# Shaping a Nanobody Against a Head Decoration Protein

The target is a head decoration protein from Bacillales: MAESLIQTNSVTFDNLIAGHSEIVTDGITLKAGQAYLKGSVIGLTTATPKGSLVDSTKSDGTQTPYGILTEDVDATTADAPGVVYVRGEFNESKLIFGGTDTIATHKKSLRNAGIITRKTKKA

The starting binder is a nanobody, numbered sequentially along its chain: EVQLVESGGGLVQPGGSLRLSCAASGGNIRLYGLGWFRQAPGKEREFVAAIGWLRGRTAYADSVKGRFTISADNSKNTAYLQMNSLKPEDTAVYYCAKILDGEADDWGQGTLVTVSS

Here is the predicted structure of the unmutated complex.
Amino acid sequence: MAESLIQTNSVTFDNLIAGHSEIVTDGITLKAGQAYLKGSVIGLTTATPKGSLVDSTKSDGTQTPYGILTEDVDATTADAPGVVYVRGEFNESKLIFGGTDTIATHKKSLRNAGIITRKTKKA
Amino acid sequence: EVQLVESGGGLVQPGGSLRLSCAASGGNIRLYGLGWFRQAPGKEREFVAAIGWLRGRTAYADSVKGRFTISADNSKNTAYLQMNSLKPEDTAVYYCAKILDGEADDWGQGTLVTVSS
Repeated sequence: MAESLIQTNSVTFDNLIAGHSEIVTDGITLKAGQAYLKGSVIGLTTATPKGSLVDSTKSDGTQTPYGILTEDVDATTADAPGVVYVRGEFNESKLIFGGTDTIATHKKSLRNAGIITRKTKKA
Repeated sequence: EVQLVESGGGLVQPGGSLRLSCAASGGNIRLYGLGWFRQAPGKEREFVAAIGWLRGRTAYADSVKGRFTISADNSKNTAYLQMNSLKPEDTAVYYCAKILDGEADDWGQGTLVTVSS
């Protein structure tokens, strides 16, 4: 059992997290063939669940967001483990999408997945 | 819309060494990988080596492991293929390509490597 969900009430120093709501994470496998940056919005393939950048032009399951990547992961040459936020509040200007997608493409589906996105006042 | 430019090919004797360069521009360089492929006359293009720009993770074809080393200089957006202990079987046109979402594309023009006495 994790000895601490940690972070307590402190404001995040990480420009990706934009609020004080409970943050929930999940471990995933990121699909080989590229790197993925912190803040990448990840969808999972339906057949064998592997994560890649969400892309609304796909039909393999990755067209729908699953979570937001917590740290950079290099899966260029092989599948690699990653951790995504699956609940929380996040700075929408720090999110990264596949293809030509934007926050407008995915804001509703992120909310449906329990992921709130907002602009921070902090700039 | 990644543009890739190979250089460094040439004629070299068996047992010799050669270093290829692939300069990249365009796209989000932190996301894609860079792969080297080669095509000998009359043969299909085959994978040689790949590297991720983010962490420098590498992969090699079995036929070149221990002899070739791929590396990257992120400050110059350039990947290198150091080819040592060259054999006549390494003769080919060497291409670099962008690797994104598991697909190789945006191929460079190729650079010829000839290993011959």

All structures and binding effects described here, however plausible, come from computation and have not been measured.

## Round 1

The first mutation changes the binder's tryptophan 53 to phenylalanine in CDR2, where Trp53 has no lasting contact with the target. The change is computed to be strongly favorable, and the variant becomes the reference. Phe53 makes no steady contact either, so any benefit is probably indirect, perhaps through the shape of the loop.

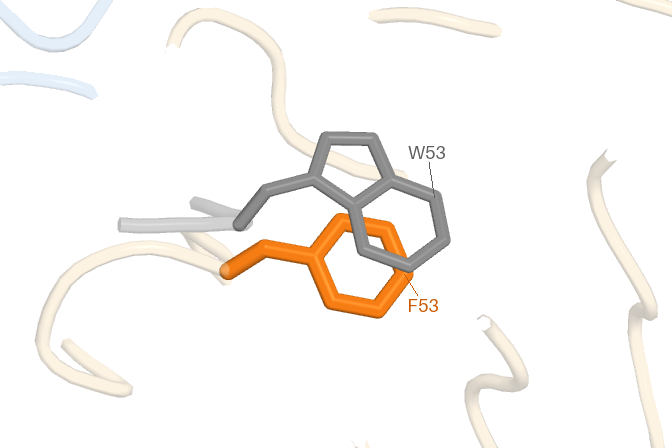
Tryptophan 53 to phenylalanine, with no target residue near enough to draw; in close-ups, old side chains are gray, new ones orange and target residues blue. Dashes in these pictures mark polar contacts in a single prediction; a bond that most other predictions lack is treated as absent in the text.

## Round 2

In CDR3, aspartate 101 to glutamate lengthens an acidic residue whose backbone hydrogen-bonds to the target's Gly33 and Gln34. Affinity is expected to stay about the same, and the reference stands. Glu101 keeps the Gly33 bond, loses the one to Gln34 and comes near the like charge of the target's Asp55, apparently at little net cost.

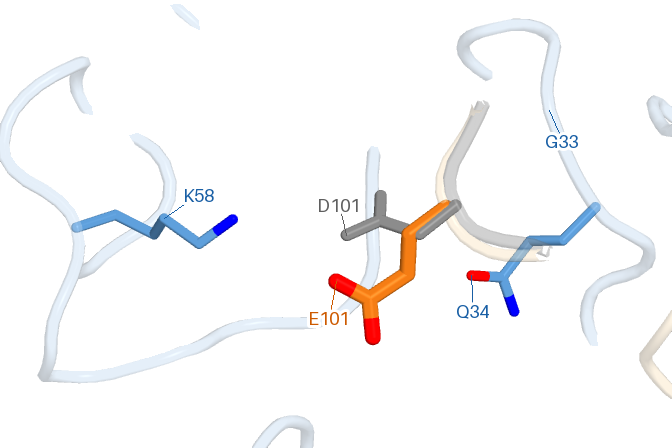
Aspartate 101 to glutamate, with target Gly33, Gln34 and Lys58.

## Round 3

The binder's Gly33, in CDR1, only grazes the target's Thr76. Mutating glycine 33 to glutamate is predicted to be very harmful, and glycine stays. The variant has no reliable modelled placement on the target. There may be no room here for a charged side chain, or the loop may need glycine's backbone freedom.

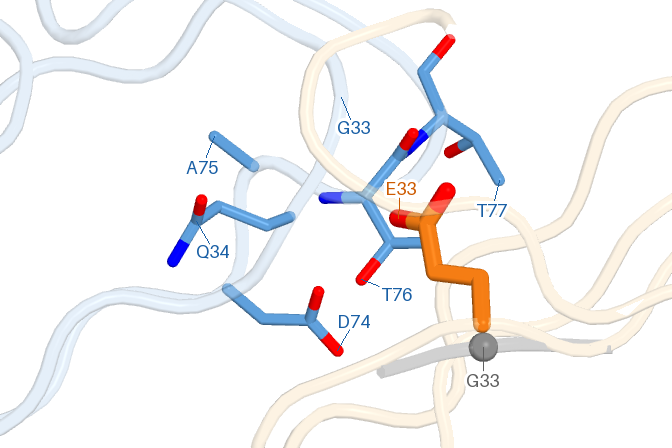
Glycine 33 to glutamate, laid onto the reference pose, with target Gly33, Gln34 and Asp74 through Thr77.

## Round 4

Leu31 of CDR1 rests against the target's Leu37 and shares a backbone hydrogen bond with its Ala35. Changing leucine 31 to histidine is expected to reduce affinity and is not kept. His31 preserves both contacts, although the binder's Asp101 loses its bond to the target's Gln34. A polar ring is probably a poorer partner for Leu37 than an aliphatic chain.

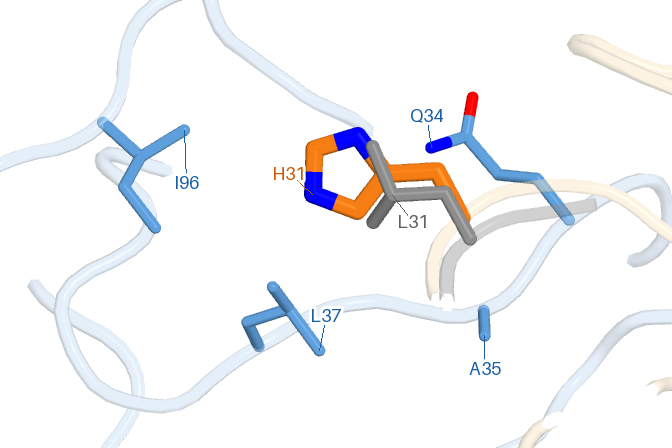
Leucine 31 to histidine, with target Gln34, Ala35, Leu37 and Ile96.

## Round 5

Leucine 31 to phenylalanine places a larger, nonpolar ring at the same site beside the target's Ala35 and Leu37. The result is computed to be highly unfavorable, leaving the reference unchanged. Phe31 holds the earlier contacts and even reaches the target's Ile96, so the contacts alone do not explain the loss. Together with histidine, it suggests that rigid rings fit poorly here.

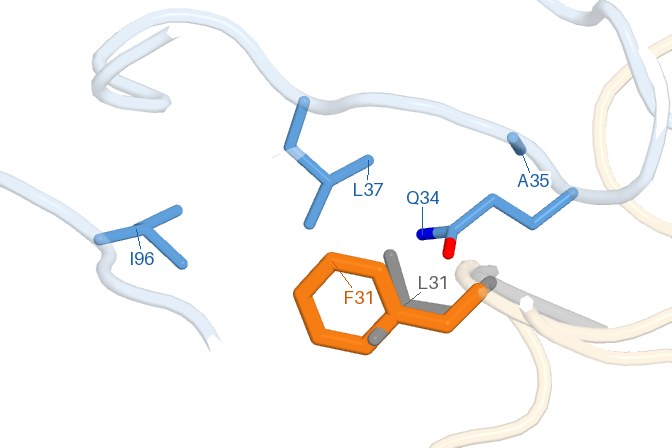
Leucine 31 to phenylalanine, with target Gln34, Ala35, Leu37 and Ile96.

## Round 6

Next, leucine 31 to valine shortens the side chain that meets the target's Leu37, on the residue bonded to Ala35. This is predicted to be helpful, and the variant becomes the reference. Val31 retains both interactions and also touches the target's Gln34. Valine favors an extended backbone, and its compact shape may let the loop settle more comfortably along this target strand.

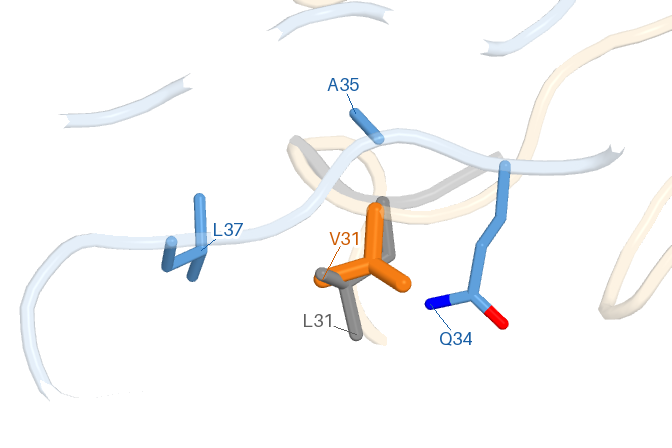
Leucine 31 to valine, with target Gln34, Ala35 and Leu37.

## Round 7

In the CDR2 region, alanine 59 to glycine removes a methyl group that lies against the target's Thr77. The mutation is predicted to be harmless but brings no gain, so alanine remains. Gly59 only brushes Thr77, which suggests that this small contact contributes little.

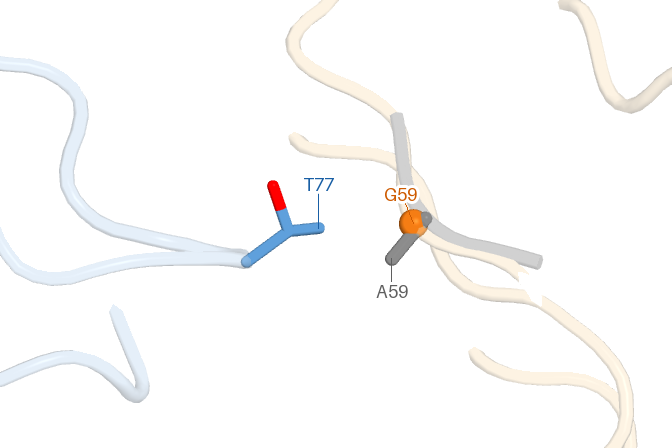
Alanine 59 to glycine, with target Thr77.

## Round 8

Leu54 of CDR2 nestles against the target's Ala35, Leu37 and Asp74. Trimming leucine 54 to alanine is expected to reduce affinity sharply, and leucine is retained. The modelled complex no longer has a dependable arrangement. A methyl group probably cannot cover the surface that leucine buries, pointing to this position as a hydrophobic anchor.

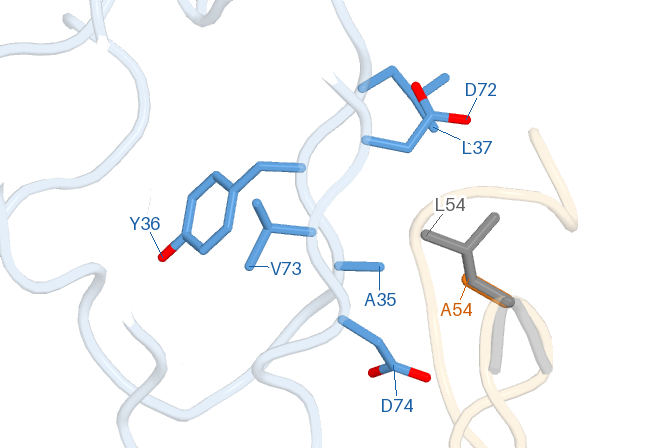
Leucine 54 to alanine, laid onto the reference pose, with target Ala35 through Leu37 and Asp72 through Asp74.

## Round 9

Leucine 100 to lysine puts a positive charge on a CDR3 residue that leans on the target's Gln34. The exchange is computed to be unfavorable and is dropped. Lys100 still lies against Gln34 but gains no salt bridge. Its flexible, charged chain may pay a price for partial burial with nothing in return.

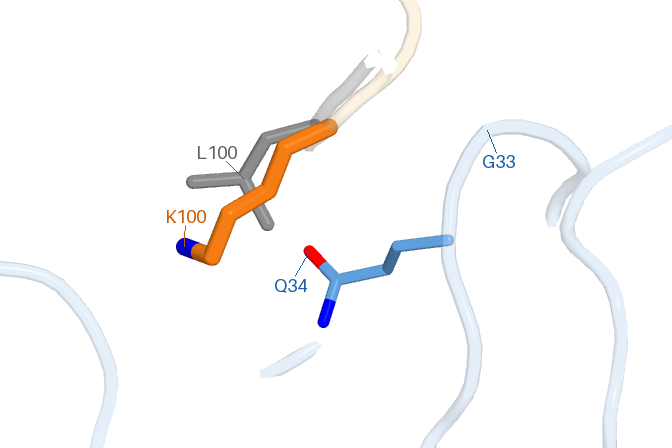
Leucine 100 to lysine, with target Gly33 and Gln34.

## Round 10

Aspartate 101 to glutamate returns, now alongside Val31. In this reference, the binder's Asp101 has backbone hydrogen bonds to the target's Gly33 and Gln34 and a salt bridge with its Lys58. The mutation is again predicted to be harmless, without benefit, and aspartate stays. Glu101 gives up the Gln34 bond but keeps the others, so either acid appears able to serve.

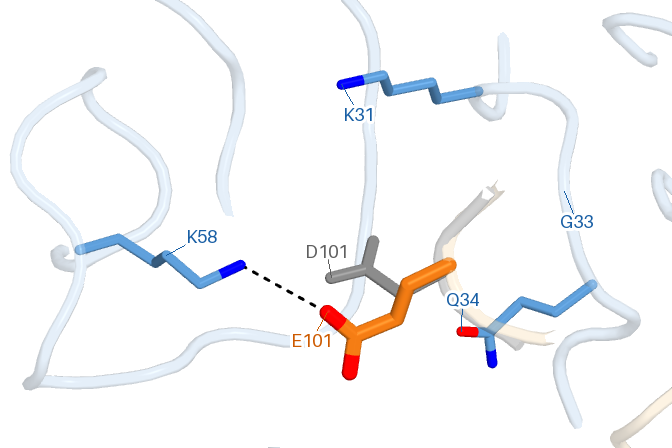
Aspartate 101 to glutamate, with target Lys31, Gly33, Gln34 and Lys58.

## Round 11

Arg30 of CDR1 lies along the target's Leu37 and forms a salt bridge with its Asp72. Mutating arginine 30 to histidine is expected to reduce affinity, so the reference holds. His30 only skims the target's Ala35 and Leu37, the salt bridge disappears, and the binder's Leu54 also loses touch with Leu37. Shorter and mostly neutral, histidine probably replaces neither arginine's reach nor its charge.

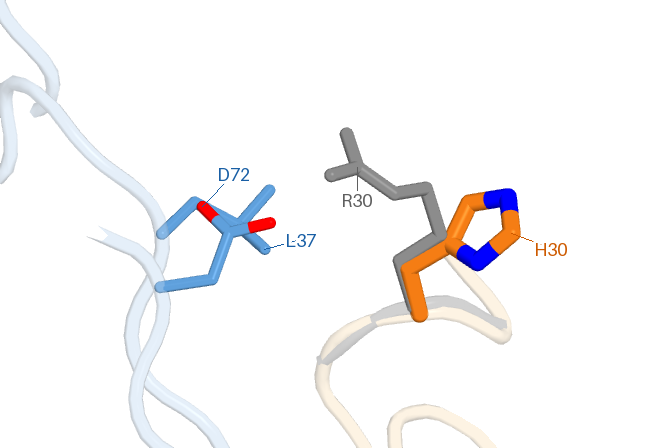
Arginine 30 to histidine, with target Leu37 and Asp72.

## Round 12

Leucine 54 to methionine puts an unbranched side chain in the CDR2 site bounded by the target's Ala35, Leu37 and Asp74. The effect is computed to be roughly neutral, and leucine stays. Met54 keeps Ala35 and Asp74 while trading Leu37 for the target's Asp72 and Val73. Set beside alanine, this suggests that sufficient nonpolar bulk matters more than exact shape.

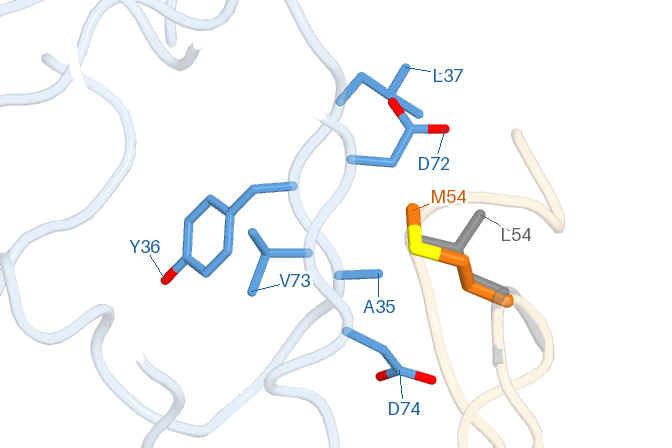
Leucine 54 to methionine, with target Ala35 through Leu37 and Asp72 through Asp74.

## Round 13

This round combines leucine 34 to isoleucine in CDR1 with leucine 100 to tyrosine in CDR3. The binder's Leu34 has no steady target contact, while Leu100 rests on the target's Gln34. The pair is expected to enhance affinity, and the variant becomes the reference.

Ile34 likewise has no lasting contact. Tyr100 stays against Gln34 and adds a backbone hydrogen bond with the target's Gly33, while the binder's Ile99 now reaches the target's Thr76. The ring may seat CDR3 more snugly, but isoleucine could help from within the fold, and neither mutation can be credited alone.

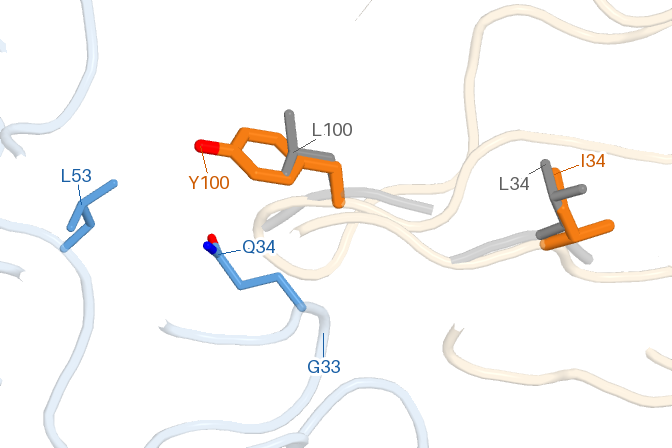
Leucine 100 to tyrosine and leucine 34 to isoleucine, with target Gly33, Gln34 and Leu53.

## Round 14

Valine 31 to glycine in CDR1 accompanies arginine 55 to leucine in CDR2. Val31 touches the target's Leu37 and bonds to the backbone of its Ala35; Arg55 lies against the target's Asp74 and donates a backbone hydrogen bond to it. Together the mutations are predicted to be severely harmful, and neither is kept. No trustworthy binding mode emerges. Losing nonpolar contact with Leu37 or positive charge near Asp74 could be responsible, as could both.

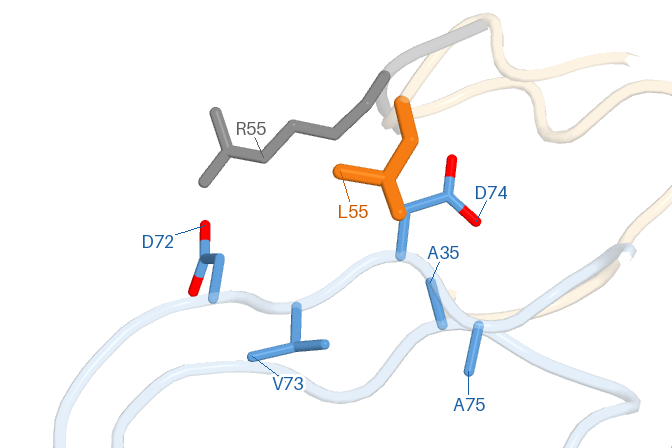
Arginine 55 to leucine, laid onto the reference pose, with target Ala35 and Asp72 through Ala75.

## Round 15

Here arginine 55 to lysine is paired with tyrosine 100 to asparagine. Arg55 engages the target's Asp74, while Tyr100 covers its Gln34 and bonds to the backbone of its Gly33. The combination is computed to be strongly unfavorable, and the reference is unchanged.

Lys55 preserves the Asp74 contacts, but Asn100 makes only glancing contact with Gly33 and Gln34. The binder's Ile99 loses the target's Thr76, although Val31 regains contact with Gln34. This pattern suggests a loosened CDR3, without ruling out a cost from lysine.

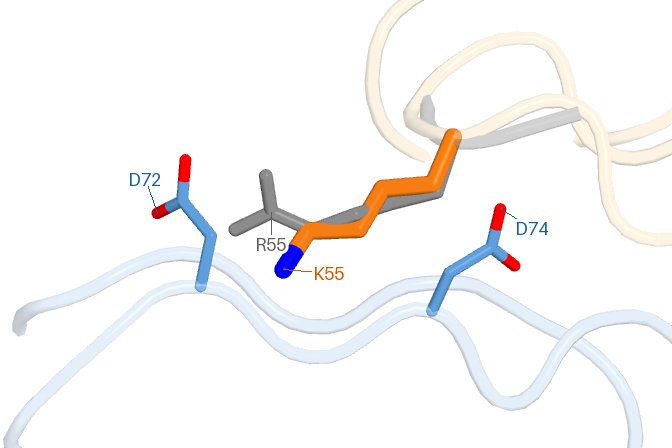
Arginine 55 to lysine, with target Asp72 and Asp74.

## Round 16

Aspartate 101 to leucine and glycine 102 to glutamate shift an acidic group one place along CDR3. Both original residues share backbone hydrogen bonds with the target's Gly33, and Asp101 also pairs with its Lys58. The double mutation is expected to reduce affinity greatly and is set aside.

Both new residues keep their Gly33 bonds, and Glu102 touches the target's Ala32, but the salt bridge is gone. The binder's Ile99 and Tyr100 also lose their hold on Gly33. The missing charge pair, a loop distorted by replacing glycine, or both may account for the result.

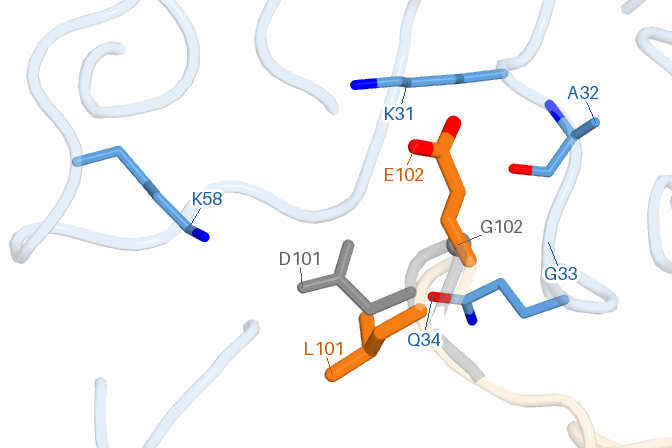
Aspartate 101 to leucine and glycine 102 to glutamate, with target Lys31 through Gln34 and Lys58.

## The resulting design

The best design is the reference from round 13, carrying Val31, Ile34, Phe53 and Tyr100. Its modelled interface is confident, and it is computed to be far more favorable than the starting nanobody.

Its sequence is: EVQLVESGGGLVQPGGSLRLSCAASGGNIRVYGIGWFRQAPGKEREFVAAIGFLRGRTAYADSVKGRFTISADNSKNTAYLQMNSLKPEDTAVYYCAKIYDGEADDWGQGTLVTVSS

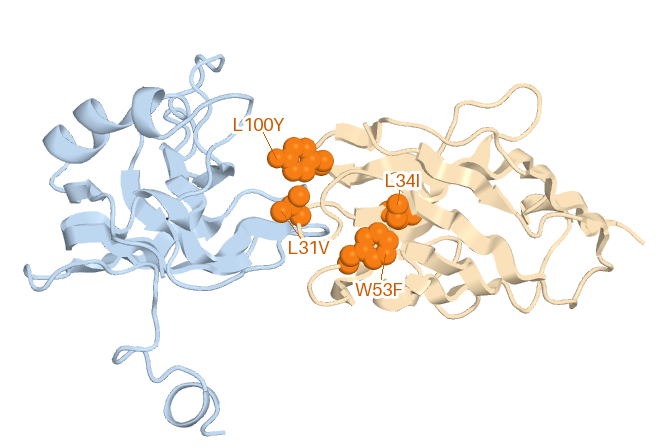
The final complex, with the target pale blue, the binder pale orange and side chains that differ from the start as orange spheres.

## What this target wants

Around the target's Ala35 and Leu37, the predictions favor nonpolar side chains of suitable size. Binder position 31 does best with compact valine, its backbone bonded to Ala35, while position 54 needs the bulk of leucine or methionine. The neighboring acidic patch suits Arg30, paired with the target's Asp72, and the design keeps Arg55 and Arg57 against Asp74, though neither of those was tested alone.

In CDR3, the predictions favor backbone hydrogen bonds from positions 100 to 102 to the target's Gly33. The best arrangement has tyrosine over the target's Gln34, an acid facing its Lys58 and glycine following, with Ile99 reaching its Thr76. Phenylalanine is preferred to tryptophan at binder position 53 despite making no steady contact, and position 59 tolerates alanine or glycine.

The single mutations to avoid, according to the predictions, are histidine at binder position 30, histidine or phenylalanine at 31, glutamate at 33, alanine at 54 and lysine at 100. Also disfavored, though only assessed as pairs, are the binder's Gly31 with Leu55, Lys55 with Asn100, and Leu101 with Glu102.